# Reading a minibinder's interface with a Nocardiopsaceae methyltransferase

The target is a methyltransferase from Nocardiopsaceae: MAAIEADTEAIGFTMACEEPVGRLLRALAAAKPGGRLLELGTGTGAGTAWLLAGMDGQTTLDTLDHDPEALAVARRHHGGDPRVTIHEADGGSWLADRVGAPGYDLVFADTWPGKYTHRDEALSLVRRGGFYVVDDLDRQPEGAVPDDHRSAVDALVADLESRTGWAVLPLLGWSCGVLVLVRT

The starting design is a 94-residue minibinder: HGLTPAEVHRLLTNSPRYQEAMNELRSLKLRPDFYDHVLSERAKREGETPEIKAAMAELREWRARENNALHAKHRPILEAALSGDPDEMLRAIS

Co-folded model of the target and the binder:
Amino acid sequence: MAAIEADTEAIGFTMACEEPVGRLLRALAAAKPGGRLLELGTGTGAGTAWLLAGMDGQTTLDTLDHDPEALAVARRHHGGDPRVTIHEADGGSWLADRVGAPGYDLVFADTWPGKYTHRDEALSLVRRGGFYVVDDLDRQPEGAVPDDHRSAVDALVADLESRTGWAVLPLLGWSCGVLVLVRT
Amino acid sequence: HGLTPAEVHRLLTNSPRYQEAMNELRSLKLRPDFYDHVLSERAKREGETPEIKAAMAELREWRARENNALHAKHRPILEAALSGDPDEMLRAIS
Repeated sequence: MAAIEADTEAIGFTMACEEPVGRLLRALAAAKPGGRLLELGTGTGAGTAWLLAGMDGQTTLDTLDHDPEALAVARRHHGGDPRVTIHEADGGSWLADRVGAPGYDLVFADTWPGKYTHRDEALSLVRRGGFYVVDDLDRQPEGAVPDDHRSAVDALVADLESRTGWAVLPLLGWSCGVLVLVRT
Repeated sequence: HGLTPAEVHRLLTNSPRYQEAMNELRSLKLRPDFYDHVLSERAKREGETPEIKAAMAELREWRARENNALHAKHRPILEAALSGDPDEMLRAIS
């Protein structure tokens, strides 16, 4: 973990995952032995490392990002692990191409596609009993992020909390703000 | 001290210095993520024109510059948190 964070700083990429969220991801991955996991937004591979730490030898992880510079870091640390496949792809296109494909036991949506856009597609990929996880949901101080981003966060939370067919675990105000949805 | 490592870590993560560092790093993550999304959507519609490529490069350079500045600004508390050493963590919040 520390080596990934050092590489992240070197290329000017911010930390992708706070430690409490990482521990949550590890625990949720462990709850799905032999499962299929999806991470939308590989970044430099910090969240990827937490997911892998929870996975058994039969569990697989698809992770994708469009940023080749961030993926170079992720590949350096995780490219040798046969359980993970790292995709360089546009997230919206990737999700659109998977409508009707076999589902996932966990989807971690850490980028705009699958979280703020293409959300229905991402949710449709979650198997019954599977998890949909989003973080970075706490309101930012005035001026810290663009107003359109703050509006998108508010809309995301309102939408997810209203969805029938999902059991919602709200962890707002914890860490960076998290929602975990379980497909019922 | 009499505190467990977990209790010390909780004191660090609840400290104003740590919370300020995390808030600034989160906004630095979230701000360029928004602009990256905007530029990516334009590229799908208009193609990767020279103007869009230049804007993406500028965003990457800006992110690198600001990230380095924030890490330098908050280095004591961030290094303490990464150390995992209760004594270093307690010193950083004193």

The site consists largely of target loops and is rich in acidic side chains. The binder's second helix lies against target residues including H66, W112, D136 and the loop from G143 to P146. Its third helix reaches the target's E9, G12, F13 and E69. However plausible they look, all structures and binding effects here are computed, not measured.

Each round makes one or two swaps in the parent sequence, meaning the best design so far.

## 1. S40R and L82R

Binder S40 in helix 2 only grazes target H66, and L82 in helix 3 hardly reaches target E5. What happens when both become arginine?

Prediction: The pair is predicted to improve binding and enters the parent sequence. R40 rests against target H66 and hydrogen-bonds to it, while R82 forms salt bridges with target E5 and E9. Long, positive side chains probably suit this acidic surface, though the gain cannot be assigned to either swap alone.

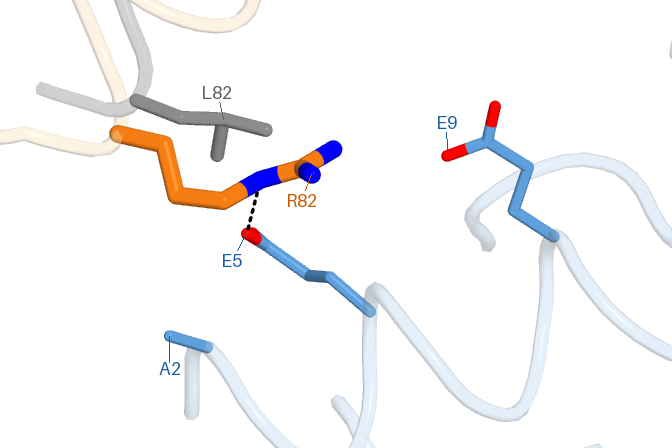
L82R beside target A2, E5 and E9, with the old side chain in gray, the new one in orange and target residues in blue. Dashes in these pictures mark polar contacts in a single prediction; a bond that most other predictions lack is treated as absent in the text.

## 2. A81H

Binder A81, in helix 3, has no lasting contact with the target. How does A81H fare?

Prediction: This variant is predicted to bind better and becomes the parent sequence. H81 hydrogen-bonds to target E19, and neighboring binder R82 now also lies against target E5. Histidine seems to supply both the reach and the hydrogen-bond donor that alanine's methyl group lacks.

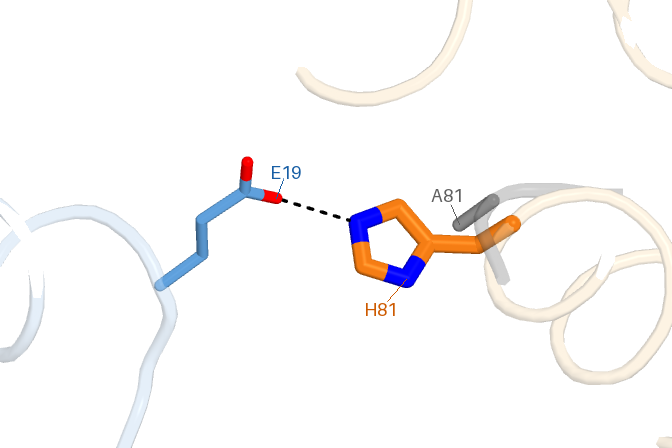
A81H shown with target E19.

## 3. D33Y

In helix 2, binder D33 just brushes target W112. What does the aromatic ring of D33Y do here?

Prediction: The swap is predicted to be neutral, so the parent sequence stays as it is. Y33 hydrogen-bonds to the backbone of target T111 and W112 and nestles against both, as well as H149. These added contacts do not explain the lack of a gain.

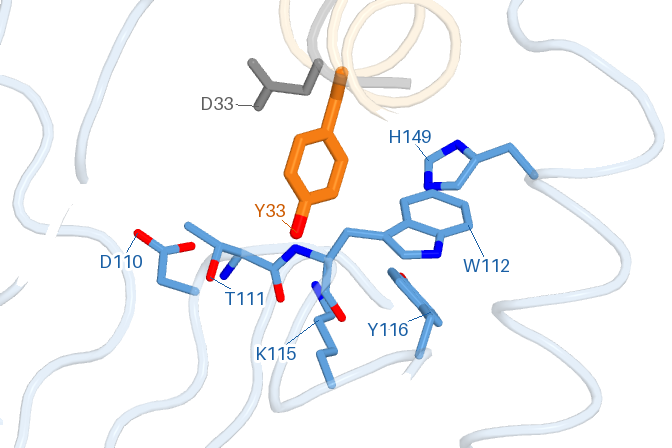
D33Y among target residues including T111, W112 and H149.

## 4. D36E and R40T

Binder D36 and R40 both hydrogen-bond to target H66 from helix 2. R40 also leans on that histidine and now forms a salt bridge with target D90. What follows from combining D36E with R40T?

Prediction: Together they are predicted to impair binding, and neither is kept. E36 retains the hydrogen bond but sits near the like charge of target D67. T40 scarcely reaches H66 and has no salt bridge. Repulsion, the lost arginine contacts or both could be responsible.

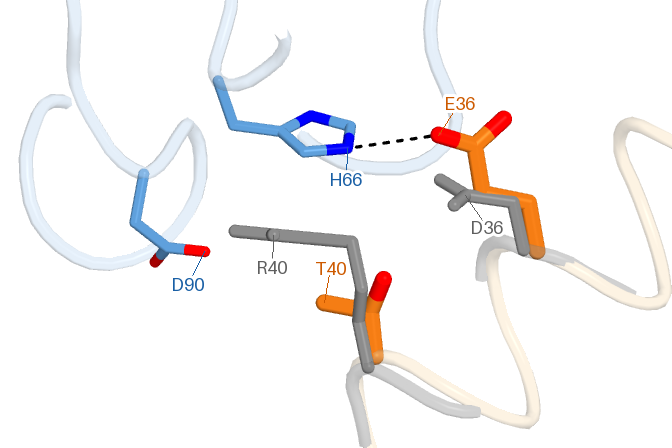
R40T and D36E with target H66 and D90.

## 5. R31L

From helix 2, binder R31 hydrogen-bonds to the backbone of target G143 and A144. How does this loop receive R31L?

Prediction: The variant is less likely to bind, by the model, so R31 stays. L31 settles against target P146, but the backbone hydrogen bonds are gone. Exposed carbonyl oxygens pair well with arginine's donor groups, and a nonpolar contact apparently does not compensate for losing them.

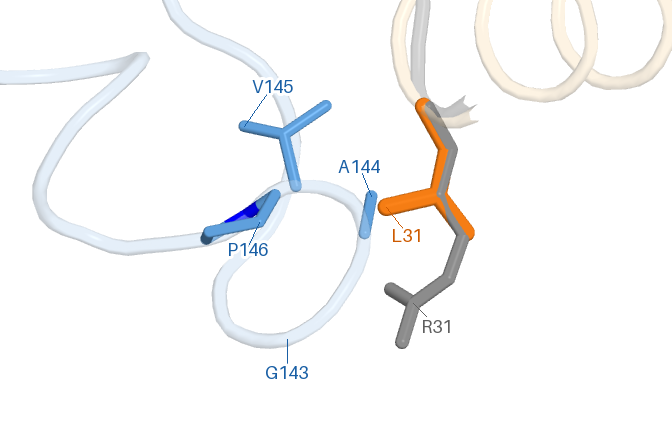
R31L beside the target loop from G143 to P146.

## 6. H81L

Binder H81 holds a hydrogen bond to target E19. What is the effect of H81L, which is similar in size but nonpolar?

Prediction: This swap is predicted to be deleterious and is dropped. Like the original alanine, L81 finds no stable contact with the target. Both rank below histidine, suggesting that the position rewards a polar partner for E19 more than simple bulk.

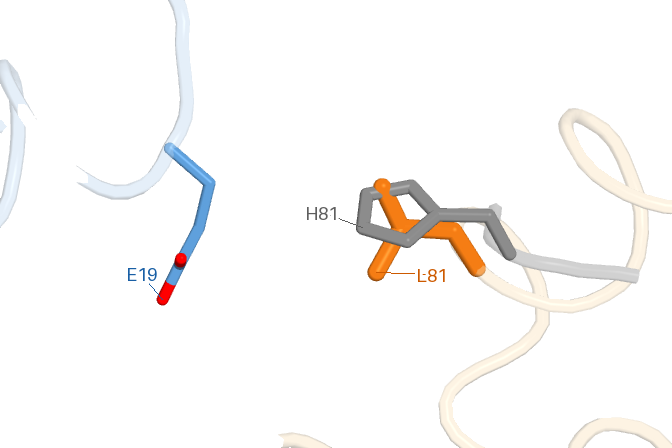
H81L shown with target E19.

## 7. K29A

Binder K29 in helix 2 lies against target T14 and A16, hydrogen-bonds to the A16 backbone and forms salt bridges with D110 and D136. What happens with K29A?

Prediction: The alanine variant is predicted to bind worse, and the parent sequence keeps its lysine. A29 touches only target T14. The likely cost is the loss of a positive charge that reaches two target aspartates, along with the backbone hydrogen bond.

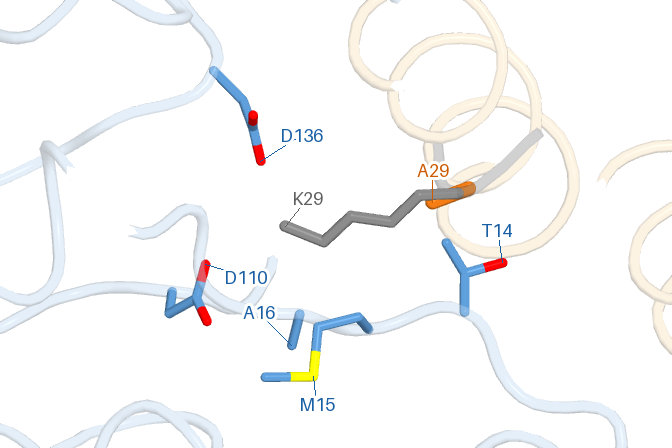
K29A with target T14, M15, A16, D110 and D136.

## 8. F34Y

The ring of binder F34, in helix 2, sits among target W112, P146, D148 and H149. Does the hydroxyl added by F34Y matter?

Prediction: The swap is predicted to be tolerated without a clear gain, and it is not carried forward. Y34 keeps all four neighbors and adds a hydrogen bond to target D148. The shared ring probably does most of the work, while the new bond may merely replace one to water.

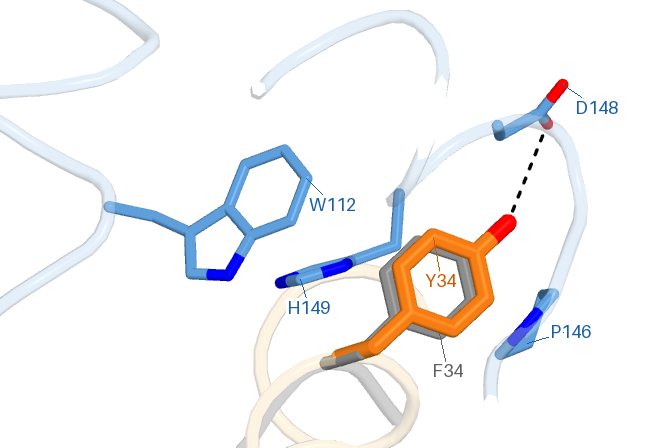
F34Y among target W112, P146, D148 and H149.

## 9. Y35I and R82I

Binder Y35 in helix 2 rests on target P146. Binder R82 touches target A2 and E5 and pairs its charge with E5 and E9. What if both become isoleucine?

Prediction: The combination is predicted to be severely damaging and is discarded. I35 makes no steady contact, while I82 lies against target I11, T14 and M15 with no salt bridges. Weakening two separate parts of the interface may explain the large effect, but each swap's share is unknown.

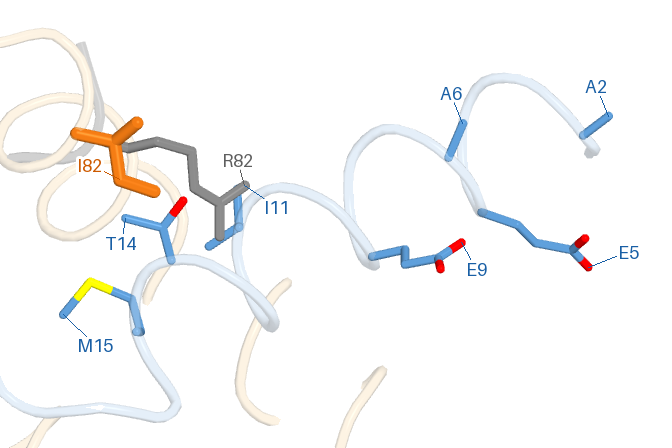
R82I with target residues including E5, E9, I11, T14 and M15.

## 10. D36L and H37V

In helix 2, binder D36 hydrogen-bonds to target H66, and binder H37 leans on target W112. How do the nonpolar swaps D36L and H37V fare together?

Prediction: They are predicted to impair binding, leaving the parent sequence unchanged. V37 still meets W112, but L36 loses hold of H66, and the salt bridge from binder R60 to target E69 disappears. The missing polar contacts are a plausible cause, although neither swap is tested alone.

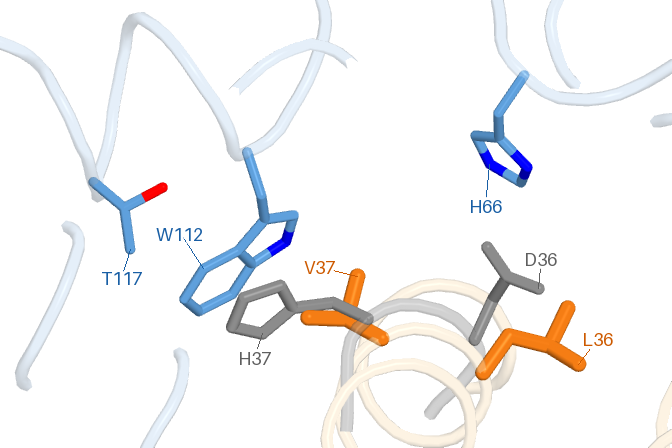
H37V and D36L with target H66, W112 and T117.

## 11. N67W

Binder N67 in helix 3 touches target G12 and hydrogen-bonds to T14 and the backbone of F13. What does the much larger side chain of N67W bring?

Prediction: By the model, this variant is less likely to bind, so it is set aside. W67 lies against target E9, T14 and M15 but makes neither hydrogen bond, and binder H71 and R82 lose some packing nearby. The bulky ring may disturb how helix 3 sits against the target.

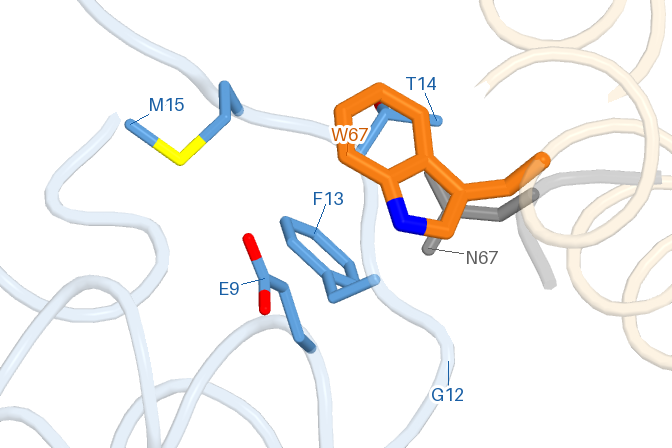
N67W with target E9, G12, F13, T14 and M15.

## 12. R40Q

Binder R40 engages target H66 through packing and a hydrogen bond, and target D90 through a salt bridge. What happens with R40Q, which is polar but uncharged?

Prediction: The glutamine variant is predicted to bind worse, and R40 remains. Q40 still touches H66 but forms neither polar interaction. This single swap supports a contribution from R40 itself, probably through its length and charge.

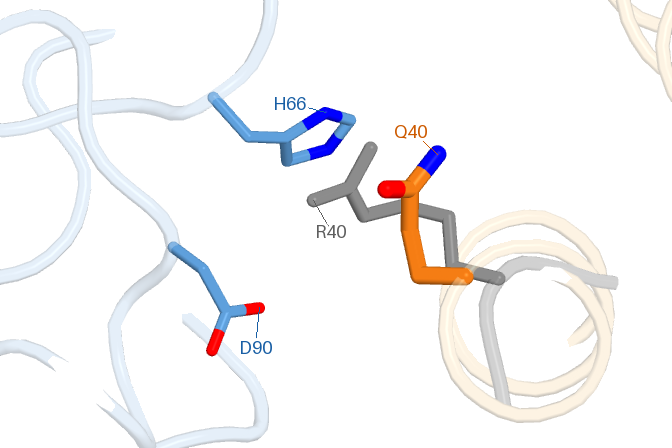
R40Q with target H66 and D90.

## 13. L25N and R31F

In helix 2, binder L25 touches target T14, while binder R31 hydrogen-bonds to the backbone of target G143 and A144. What comes of pairing L25N with R31F?

Prediction: The pair is predicted to be strongly deleterious and is not kept. The model cannot place this binder reliably, so its contacts offer no explanation. Phenylalanine, like leucine in round 5, lacks arginine's hydrogen-bond donors, but losing the nonpolar L25 could matter as well.

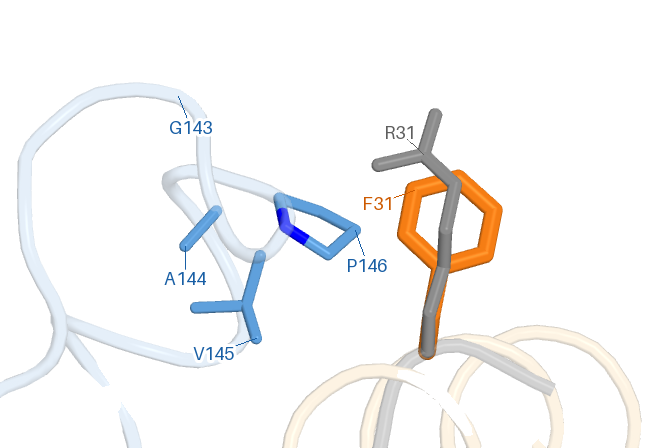
R31F with target G143, A144, V145 and P146.

## 14. N67Q

Binder N67 fits against target G12 and hydrogen-bonds to T14 and the F13 backbone. How does N67Q, the same amide on a longer arm, compare?

Prediction: The swap is predicted to be damaging, so asparagine stays. Q67 only skims target T14, and both hydrogen bonds are lost. Taken with N67W, this suggests that the loop needs a polar group at just the distance asparagine provides.

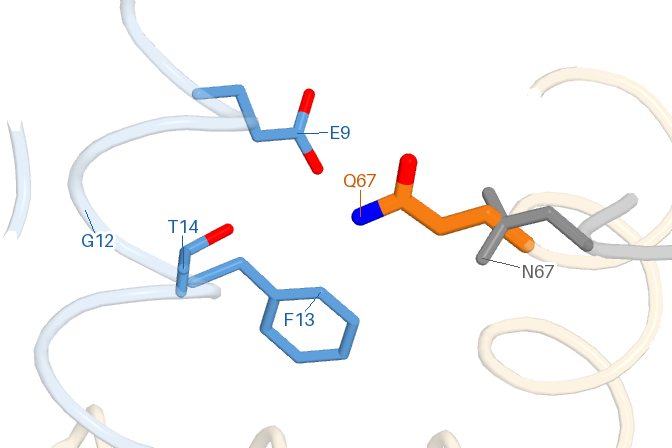
N67Q with target E9, G12, F13 and T14.

## 15. P32V

Binder P32 lies in helix 2 and makes no persistent contact with the target. What does P32V change?

Prediction: Valine is predicted to be advantageous and joins the parent sequence. V32 rests against target T14. Elsewhere, binder L25 and K29 gain contact with target M15, and binder R63 hydrogen-bonds to the target G12 backbone, although binder R26 loses its packing against target E18. The new nonpolar contact may help, as may releasing proline's constraint on the backbone.

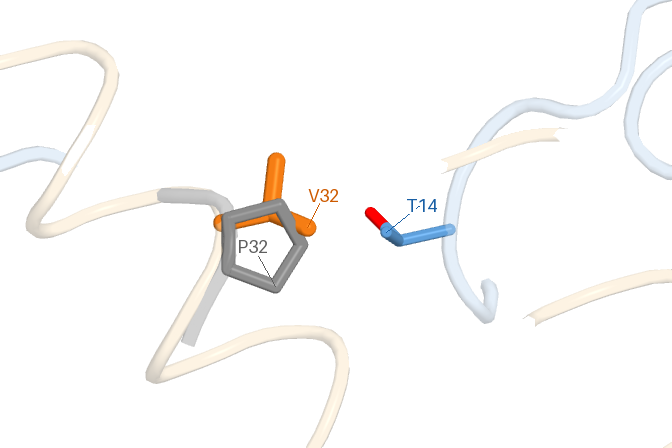
P32V shown with target T14.

## The resulting design

The best design overall carries P32V, S40R, A81H and L82R: HGLTPAEVHRLLTNSPRYQEAMNELRSLKLRVDFYDHVLRERAKREGETPEIKAAMAELREWRARENNALHAKHRPILEAHRSGDPDEMLRAIS

It is predicted to bind far better than the starting design, and the model is confident in its interface.

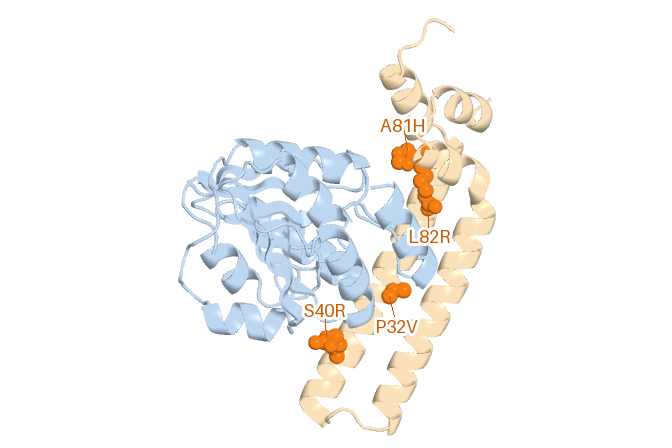
The whole final complex, with the target in pale blue, the binder in pale orange and side chains that differ from the start as orange spheres.

## What this target wants from a binder

The predictions favor positive charges and hydrogen-bond donors that reach the target's acidic groups and exposed backbone. On binder helix 2, that means lysine at 29 for target D136, arginine at 31 for the backbone of target G143 and A144, and arginine at 40 for target H66 and D90. On helix 3, they favor a compact asparagine at 67 beside target F13 and histidine at 81 for target E19. Arginine at 82, facing target E5 and E9, also appears useful, as do binder Y35 and D36, though all three are tested only in paired swaps.

Nonpolar contacts have their own places in the models. Valine at binder position 32 suits target T14, and either phenylalanine or tyrosine at 34 fits among target W112, P146 and H149.

The predictions argue against shortening the binder's charged anchors, replacing its hydrogen-bonding side chains with hydrophobic ones, or enlarging position 67. Extra contacts alone, such as those of tyrosine at 33, do not guarantee better predicted binding.